# Designing a minibinder against the Helicobacter ATP synthase epsilon chain

How does a helical binder cover a greasy stretch of β-strands while also accommodating the acidic groups around it? That was the problem posed by this site on the Helicobacter ATP synthase epsilon chain. Its valine, leucine, isoleucine and aromatic side chains offered surface to bury, but they shared the site with glutamates and an aspartate, which are costly to strip of water without a polar partner.

Target sequence: MALLKISVVVPEGEVYTGEVKSVVLPGVEGEFGVLYGHSNMITLLQAGVIEIETENQKEHIAINWGYAEVTNERVDILADGAVFIKKESDDRDDAISRAKKLLEDASSDRLAVSSVLAKIESL

Starting binder, 93 residues: LSREDFEKMTIEELEDELEYSKSSKEVTKKFLKIVKRKLAEQLEELAKNGPTARVLQKIDFYTMLIGVAKEFIREVEEEIEIVKELLAKKKAQ

Backbone model:
Amino acid sequence: MALLKISVVVPEGEVYTGEVKSVVLPGVEGEFGVLYGHSNMITLLQAGVIEIETENQKEHIAINWGYAEVTNERVDILADGAVFIKKESDDRDDAISRAKKLLEDASSDRLAVSSVLAKIESL
Amino acid sequence: LSREDFEKMTIEELEDELEYSKSSKEVTKKFLKIVKRKLAEQLEELAKNGPTARVLQKIDFYTMLIGVAKEFIREVEEEIEIVKELLAKKKAQ
Repeated sequence: MALLKISVVVPEGEVYTGEVKSVVLPGVEGEFGVLYGHSNMITLLQAGVIEIETENQKEHIAINWGYAEVTNERVDILADGAVFIKKESDDRDDAISRAKKLLEDASSDRLAVSSVLAKIESL
Repeated sequence: LSREDFEKMTIEELEDELEYSKSSKEVTKKFLKIVKRKLAEQLEELAKNGPTARVLQKIDFYTMLIGVAKEFIREVEEEIEIVKELLAKKKAQ
């Protein structure tokens, strides 16, 4: 099975790069999934969580806002801020705290933010 | 894609390409507007409080994004005109 290349870049540099099985993106019109061979697409991303499925595990990246270019074999994401939440990390609680702040700062819709924040805490 | 590549497409393929190009252009224009506003905010921060590593990193990032977005828009606009021309020719037959 061909793997999808993904890159997530913020002003500080590259937050994530890798080859993955799938990505779920928080598009401004709703969440959508990307696999290898996806048709070309450019879209804006809203505050939310990128879900990455590798061969071994699922990983999560909180973003405040972004721009995604999707091609057949890659997804390039540019975000203003991002927090990588690694499932098996000594810094997981700190990452969750930073992700919550990023999302709270990004949105005035407290109910929408509360839903996403609850999802992050259950990871 | 070159003009030659588009010339080989069917009417249906060209219509799909036109829709994709127009959508991509509109999304990238929205992105450009947002990034320009964010750059202006960082330039104001620089003027008020002087340089920090964070502010300089953001200025560099947004400046690069503006350039890339403008180039992409220009390329897509040229593509749109080519596809429109070819559609008109094929539909006239």

None of these binders was made or assayed; all structures and binding effects are computed predictions.

In the starting model, the binder's helix 2 laid Val27, Lys30, Phe31 and Ile34 across a target patch that included Ile42, Leu44, Trp65 and Tyr67. Helix 3 set Phe61 against the target's Val10 and Pro11. Each trial modified the best design so far, called the incumbent, and its changes were kept only if they improved on it.

## Trial 1: Ser24Thr

Ser24Thr, in helix 2, gave a far poorer predicted binder. The serine had only grazed the target's Ile42, and with threonine the binder could not be placed reliably. Threonine branches at the β-carbon, which can be awkward in a helix or a tight space, but no dependable structure was available to support that explanation.

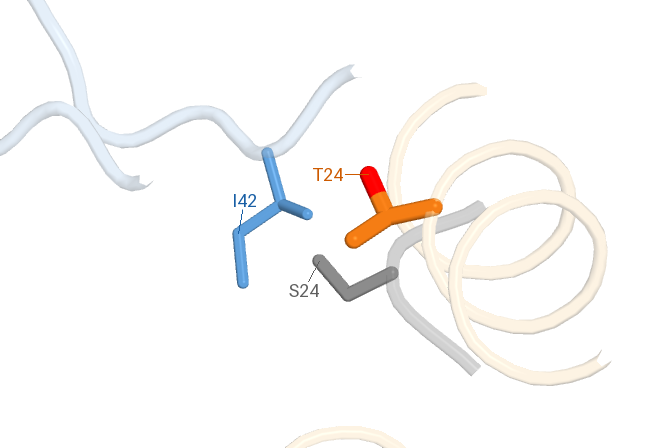
Ser24Thr beside target Ile42, with the old side chain in gray, the new one in orange and the target in blue. Each close-up shows one of several predicted models, with close polar atoms joined by dashes; a bond that most other predictions lack is treated as absent in the text.

## Trial 2: Val27Ile

With Val27Ile, the design was about as likely to bind as the incumbent, by the model. Both helix 2 side chains rested on the target's Ile42, Thr43 and Leu44, so the extra carbon reached no new partner. Elsewhere, binder Lys38 lost its contact and salt bridge with target Asp80. Valine stayed.

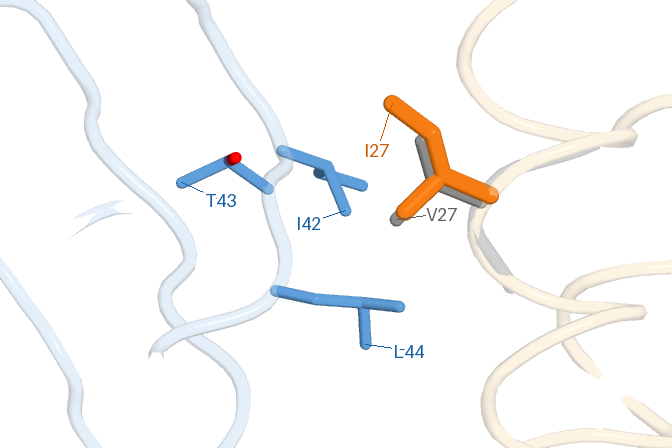
Val27Ile with target Ile42, Thr43 and Leu44.

## Trial 3: Thr28Lys and Phe31Tyr

Together, Thr28Lys and Phe31Tyr made the design far less likely to bind, by the model. In the incumbent's helix 2, Thr28 had hydrogen-bonded to target Tyr67, while Phe31 lay against target Leu44, Trp65 and Tyr67. The variant had no trustworthy bound arrangement, and this trial alone could not divide the blame.

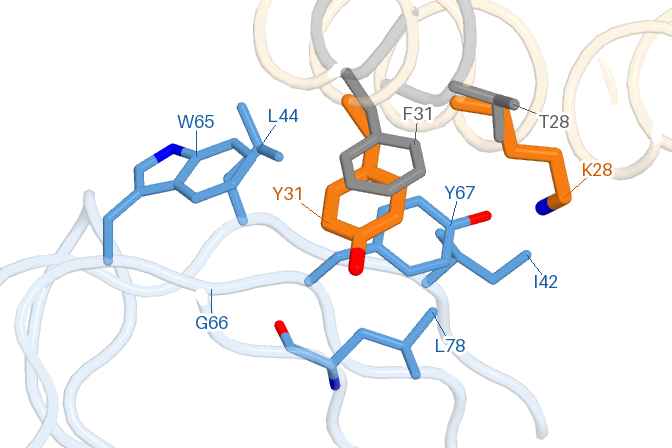
Thr28Lys and Phe31Tyr overlaid on the earlier design's pose, near target Ile42, Leu44, Trp65 and Tyr67.

## Trial 4: Phe31Tyr

Phe31Tyr alone produced a far poorer predicted binder, again without a reliable placement. One added hydroxyl was therefore enough to do the damage. Since the phenylalanine had sat among the target's Leu44, Trp65 and Tyr67, a reasonable inference is that the hydroxyl lacked either room or a hydrogen-bond partner there.

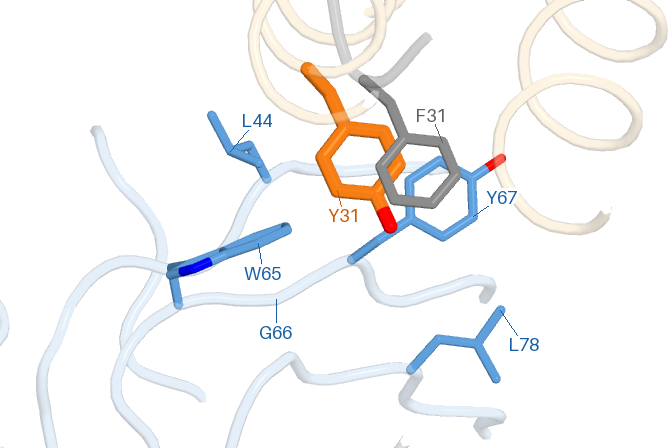
Phe31Tyr among target Leu44, Trp65, Gly66, Tyr67 and Leu78.

## Trial 5: Ile34Val and Arg54Val

Pairing Ile34Val with Arg54Val left the design less likely to bind, by the model. On helix 2, the shorter Val34 still touched target Trp65. On helix 3, Arg54 had formed a salt bridge with target Glu12, whereas valine made no lasting contact. Either the missing charge pair or the smaller surface offered to Trp65 could have been responsible.

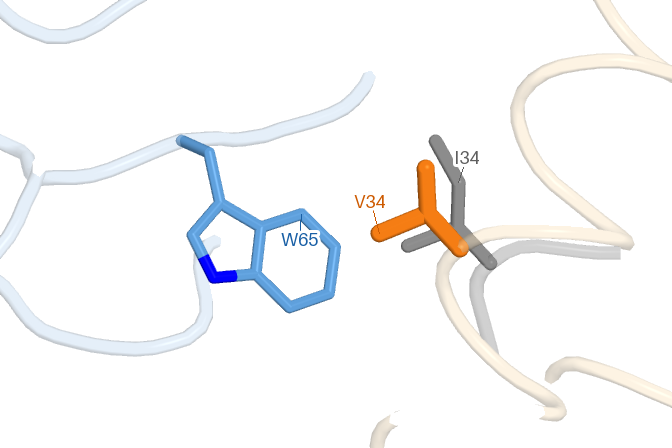
Ile34Val next to target Trp65.

## Trial 6: Tyr20Thr

The Tyr20Thr variant was neither a better nor a poorer predicted binder, and it was not kept. The helix 2 tyrosine had leaned on the target's loop residue Asn40, which threonine hardly reached. Meanwhile, target Asp80 exchanged salt-bridge partners, from binder Lys38 to binder Lys58. The ring at position 20 appeared dispensable in this background.

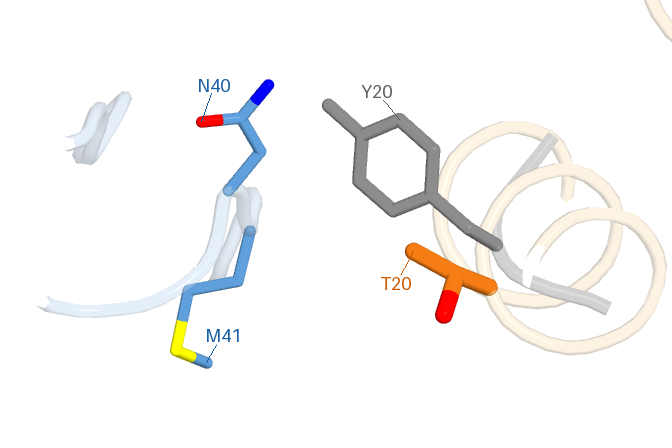
Tyr20Thr with target Asn40 and Met41.

## Trial 7: Lys30Glu

Lys30Glu yielded a better predicted binder and became the incumbent. Lysine and glutamate both lay against target Leu44 from helix 2, and binder Leu65 lost its contact with target Leu78, so the contacts did not explain the gain. Glutamate might have suited the lysine-rich helix around it, but that is conjecture.

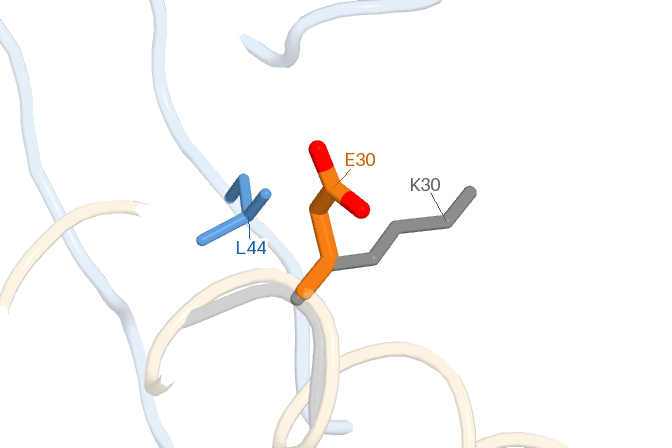
Lys30Glu beside target Leu44.

## Trial 8: Tyr20Met

On the Glu30 incumbent, Tyr20Met made binding far less likely, by the model. Tyrosine had been touching target Asn40 and Met41, while methionine found no stable partner. Binder Val35 gained contact with target Trp65, but binder Glu30 left target Leu44, and the salt bridge from binder Lys38 to target Asp80 broke.

Because threonine had been tolerated earlier, losing the ring was not a sufficient explanation. The scattered differences suggested a wider shift in how helix 2 sat.

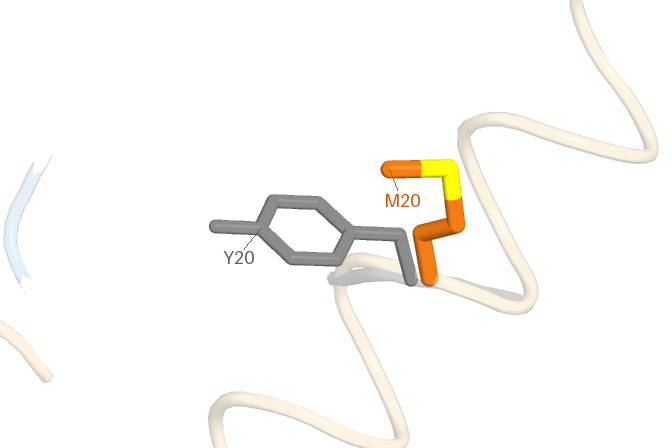
Tyr20Met with the old binder overlaid on the new pose and no target residue near enough to draw.

## Trial 9: Phe72Leu

Phe72Leu, in helix 3, gave a comparable predicted binder and was set aside. Phenylalanine had rested on target Ile42, whereas leucine merely brushed target Tyr67. Giving up the aromatic contact at so little cost suggested that it had contributed little.

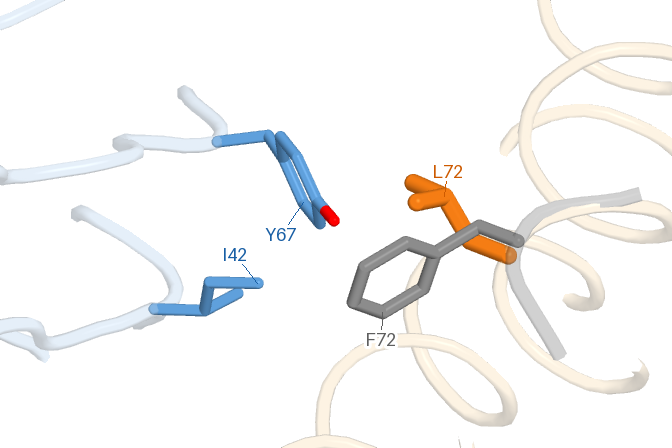
Phe72Leu near target Ile42 and Tyr67.

## Trial 10: Phe72Lys

By the model, Phe72Lys made the design more likely to bind, and it joined Glu30 in the incumbent. Lysine preserved the contact with target Ile42 and added a salt bridge to target Glu69. New packing also appeared between binder Thr28 and target Tyr67, binder Phe61 and target Val9, and binder Leu65 and target Leu78.

Lysine probably suited this spot because it has two chemical characters: its methylene chain can cover a hydrophobic neighbour while its charged tip reaches a carboxylate.

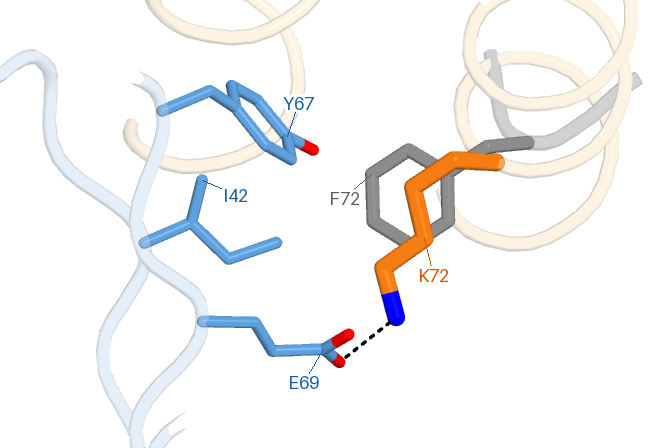
Phe72Lys with target Ile42, Tyr67 and Glu69.

## Trial 11: Phe31Val and Ile34Phe

The combination of Phe31Val and Ile34Phe was a far poorer predicted binder. It effectively moved the aromatic ring one turn along helix 2. Val31 retained target Leu44 and Tyr67 but lost Trp65, while Phe34 touched Leu44 in addition to Trp65.

Binder Val35 and Phe61 gained contacts, but binder Tyr20 left target Met41, and binder Val27 left target Ile42 and Thr43. Redistributing the bulk may have lifted the earlier part of the helix, although neither change was tested alone.

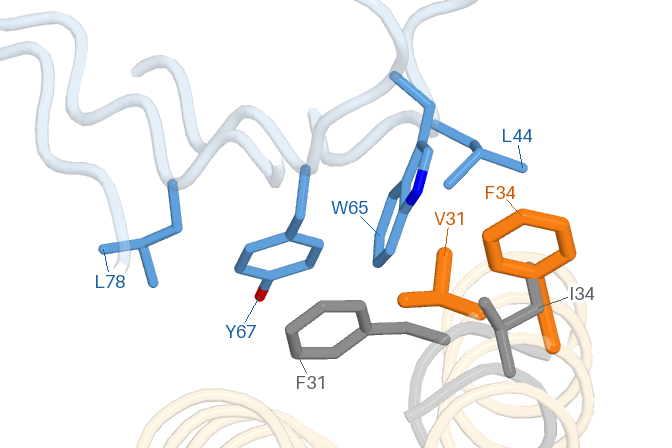
Phe31Val and Ile34Phe against target Leu44, Trp65, Tyr67 and Leu78.

## Trial 12: Thr28Ile

Thr28Ile made the design less likely to bind, by the model. Threonine had both touched and hydrogen-bonded to target Tyr67; isoleucine, lacking a hydroxyl, contacted target Ile42 instead. Binder Tyr20 gained hydrogen bonds to the target backbone at Asn40 and Met41, while binder Phe61 lost target Val9. The cost could have come from the added bulk, the lost hydroxyl or both.

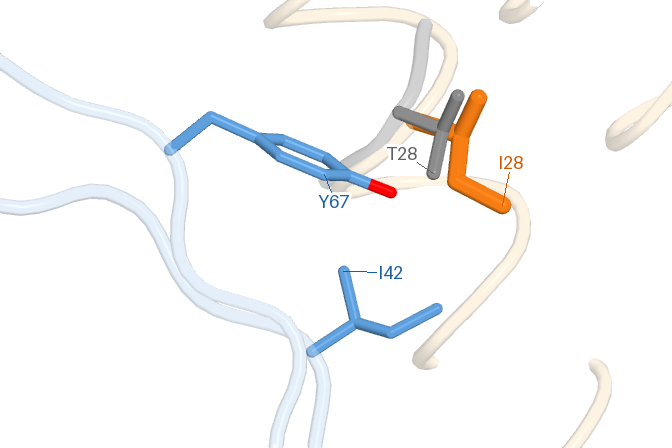
Thr28Ile with target Ile42 and Tyr67.

## Trial 13: Thr28Met and Lys72Met

Introducing Thr28Met and Lys72Met resulted in a far poorer predicted binder. Both methionines settled against target Ile42, but neither could reproduce the old polar link, to target Tyr67 and Glu69 respectively. Target Asp80 also switched from binder Lys38 to Lys58. Methionine resembles an uncharged lysine in shape, so the result was consistent with a useful charge at position 72, without isolating it.

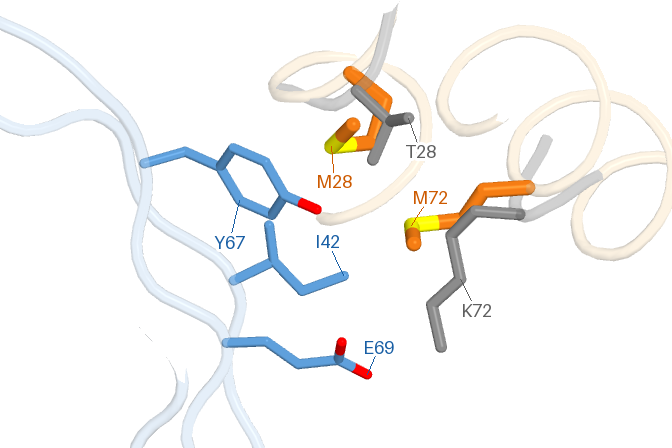
Thr28Met and Lys72Met near target Ile42, Tyr67 and Glu69.

## Trial 14: Gln57Asn and Phe61Val

With Gln57Asn and Phe61Val in helix 3, the design was far less likely to bind, by the model. No convincing complex emerged. Gln57 had only skimmed target Pro11 and Glu12, whereas Phe61 had covered target Val9, Val10 and Pro11. That made the lost ring the stronger suspect, though both replacements also favor helices less than the residues they displaced.

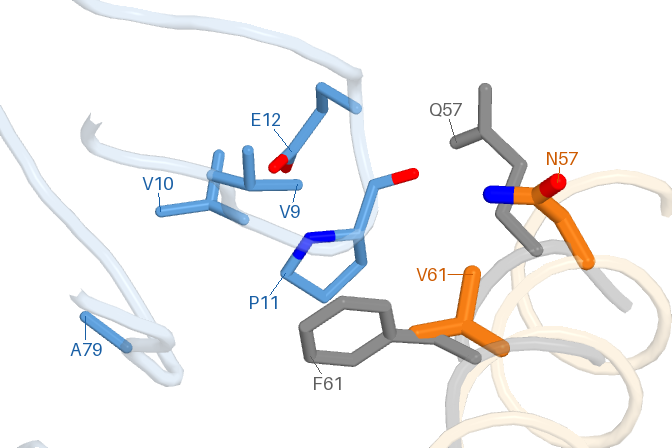
Gln57Asn and Phe61Val overlaid on the earlier design's pose, with target Val9, Val10, Pro11, Glu12 and Ala79.

## Trial 15: Phe31Leu and Lys72Tyr

Phe31Leu with Lys72Tyr gave a far poorer predicted binder. Leu31 held on to target Leu44 and Tyr67 but not Trp65, and Tyr72 kept target Ile42 but not the salt bridge to Glu69. Binder Thr28 also stopped packing against Tyr67, and target Asp80 again traded binder Lys38 for Lys58. With two parts of the interface altered together, the cause remained open.

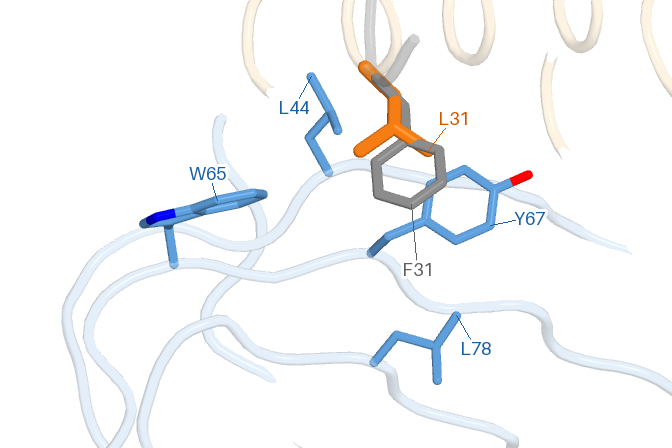
Phe31Leu among target Leu44, Trp65, Tyr67 and Leu78.

## Trial 16: Ser23His and Thr28Ala

Ser23His and Thr28Ala, both in helix 2, produced a better predicted binder and were carried forward with Glu30 and Lys72. Ser23 had had no regular partner, whereas histidine hydrogen-bonded to the target's loop residue Glu29. Ala28 gave up target Tyr67 and only just reached Ile42.

On helix 3, Phe61 spread onto target Leu78 and Ala79, and Leu65 reached target Trp65. In exchange, binder Tyr20 and Val27 lost packing against target Asn40 and Leu44, respectively. The new hydrogen bond, a closer fit allowed by alanine, or both may have helped. The hydrogen bond to Tyr67 was evidently not essential here, which made bulk a more plausible explanation for the Thr28Ile result.

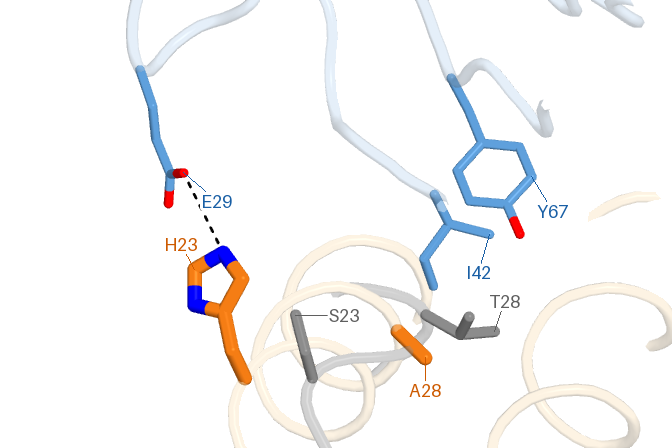
Ser23His and Thr28Ala with target Glu29, Ile42 and Tyr67.

## Trial 17: Phe31Leu

On its own, Phe31Leu left the design about as likely to bind, by the model, so phenylalanine remained. Leucine again touched target Leu44 and Tyr67 without Trp65, while binder Gln57 picked up target Pro11 and binder Met64 picked up target Leu78. An aromatic ring was thus not required in this background. That cast suspicion on Lys72Tyr in trial 15, although the incumbent had changed in between.

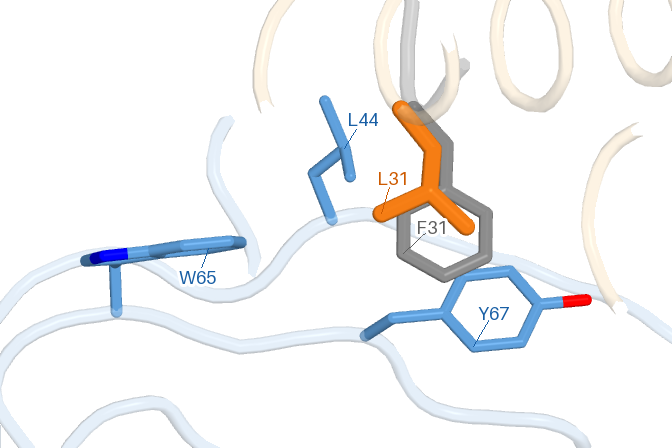
Phe31Leu beside target Leu44, Trp65 and Tyr67.

## Trial 18: Ser24Gln

Ser24Gln was a roughly equivalent predicted binder and was not adopted. The serine by now rested against target Ile42; glutamine instead touched target Met41 and hydrogen-bonded to the Ile42 backbone. That bond may only have repaid the cost of desolvating and ordering a flexible side chain. Tolerance of the larger glutamine also hinted that threonine's problem had been its branching, though the backgrounds differed.

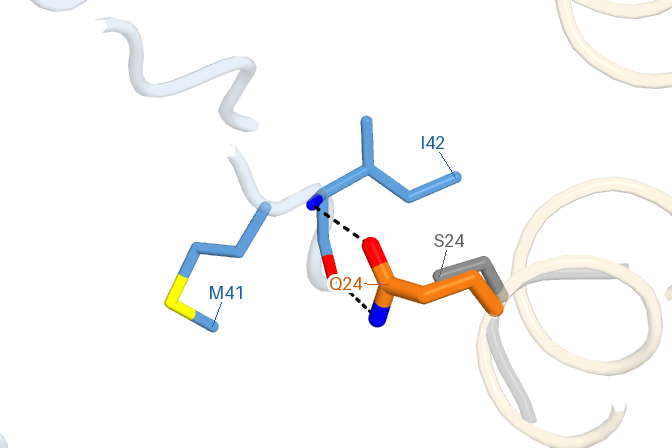
Ser24Gln with target Met41 and Ile42.

## The resulting design

The best design came from trial 16 and carried Ser23His, Thr28Ala, Lys30Glu and Phe72Lys. It was a far better predicted binder than the starting design, with a confidently modelled interface.

Final sequence: LSREDFEKMTIEELEDELEYSKHSKEVAKEFLKIVKRKLAEQLEELAKNGPTARVLQKIDFYTMLIGVAKEKIREVEEEIEIVKELLAKKKAQ

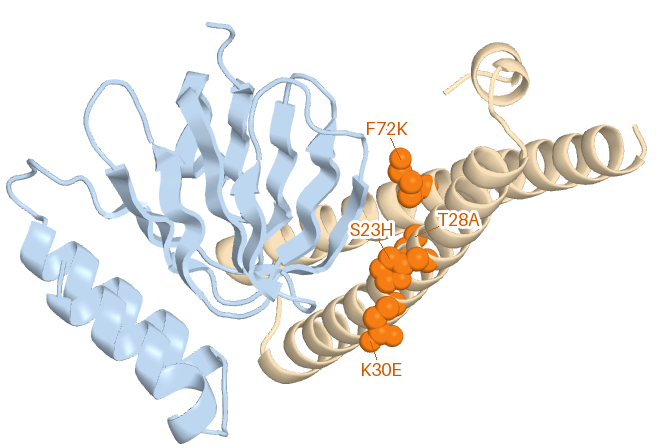
The whole final complex, with the target in pale blue, the binder in pale orange and side chains that differ from the start as orange spheres.

## What this target wants from a binder

The predictions favored a nonpolar centre. Binder position 31 suited phenylalanine, or leucine in the final background, against the target's Leu44, Trp65 and Tyr67 patch, flanked by binder Val27 and Ile34. On helix 3, Phe61 covered target Val9 through Pro11, Leu78 and Ala79, with Leu65 alongside, although neither binder residue was tested alone.

Around that centre, the predictions favored partners for the target's acids. The clearest case was binder Lys72, which met both Ile42 and Glu69. Binder histidine at 23, facing Glu29, was favored together with a small alanine at 28, while binder Lys38 and Tyr62 engaged Asp80. Glutamate was preferred to lysine at binder position 30, for reasons the contacts did not reveal.

On the binder, the predictions argued against tyrosine at 31, threonine at 24, isoleucine at 28 and methionine at 20. They also disfavored the paired changes that shrank Phe31 or Phe61 to valine, or removed the charge of Arg54 or Lys72.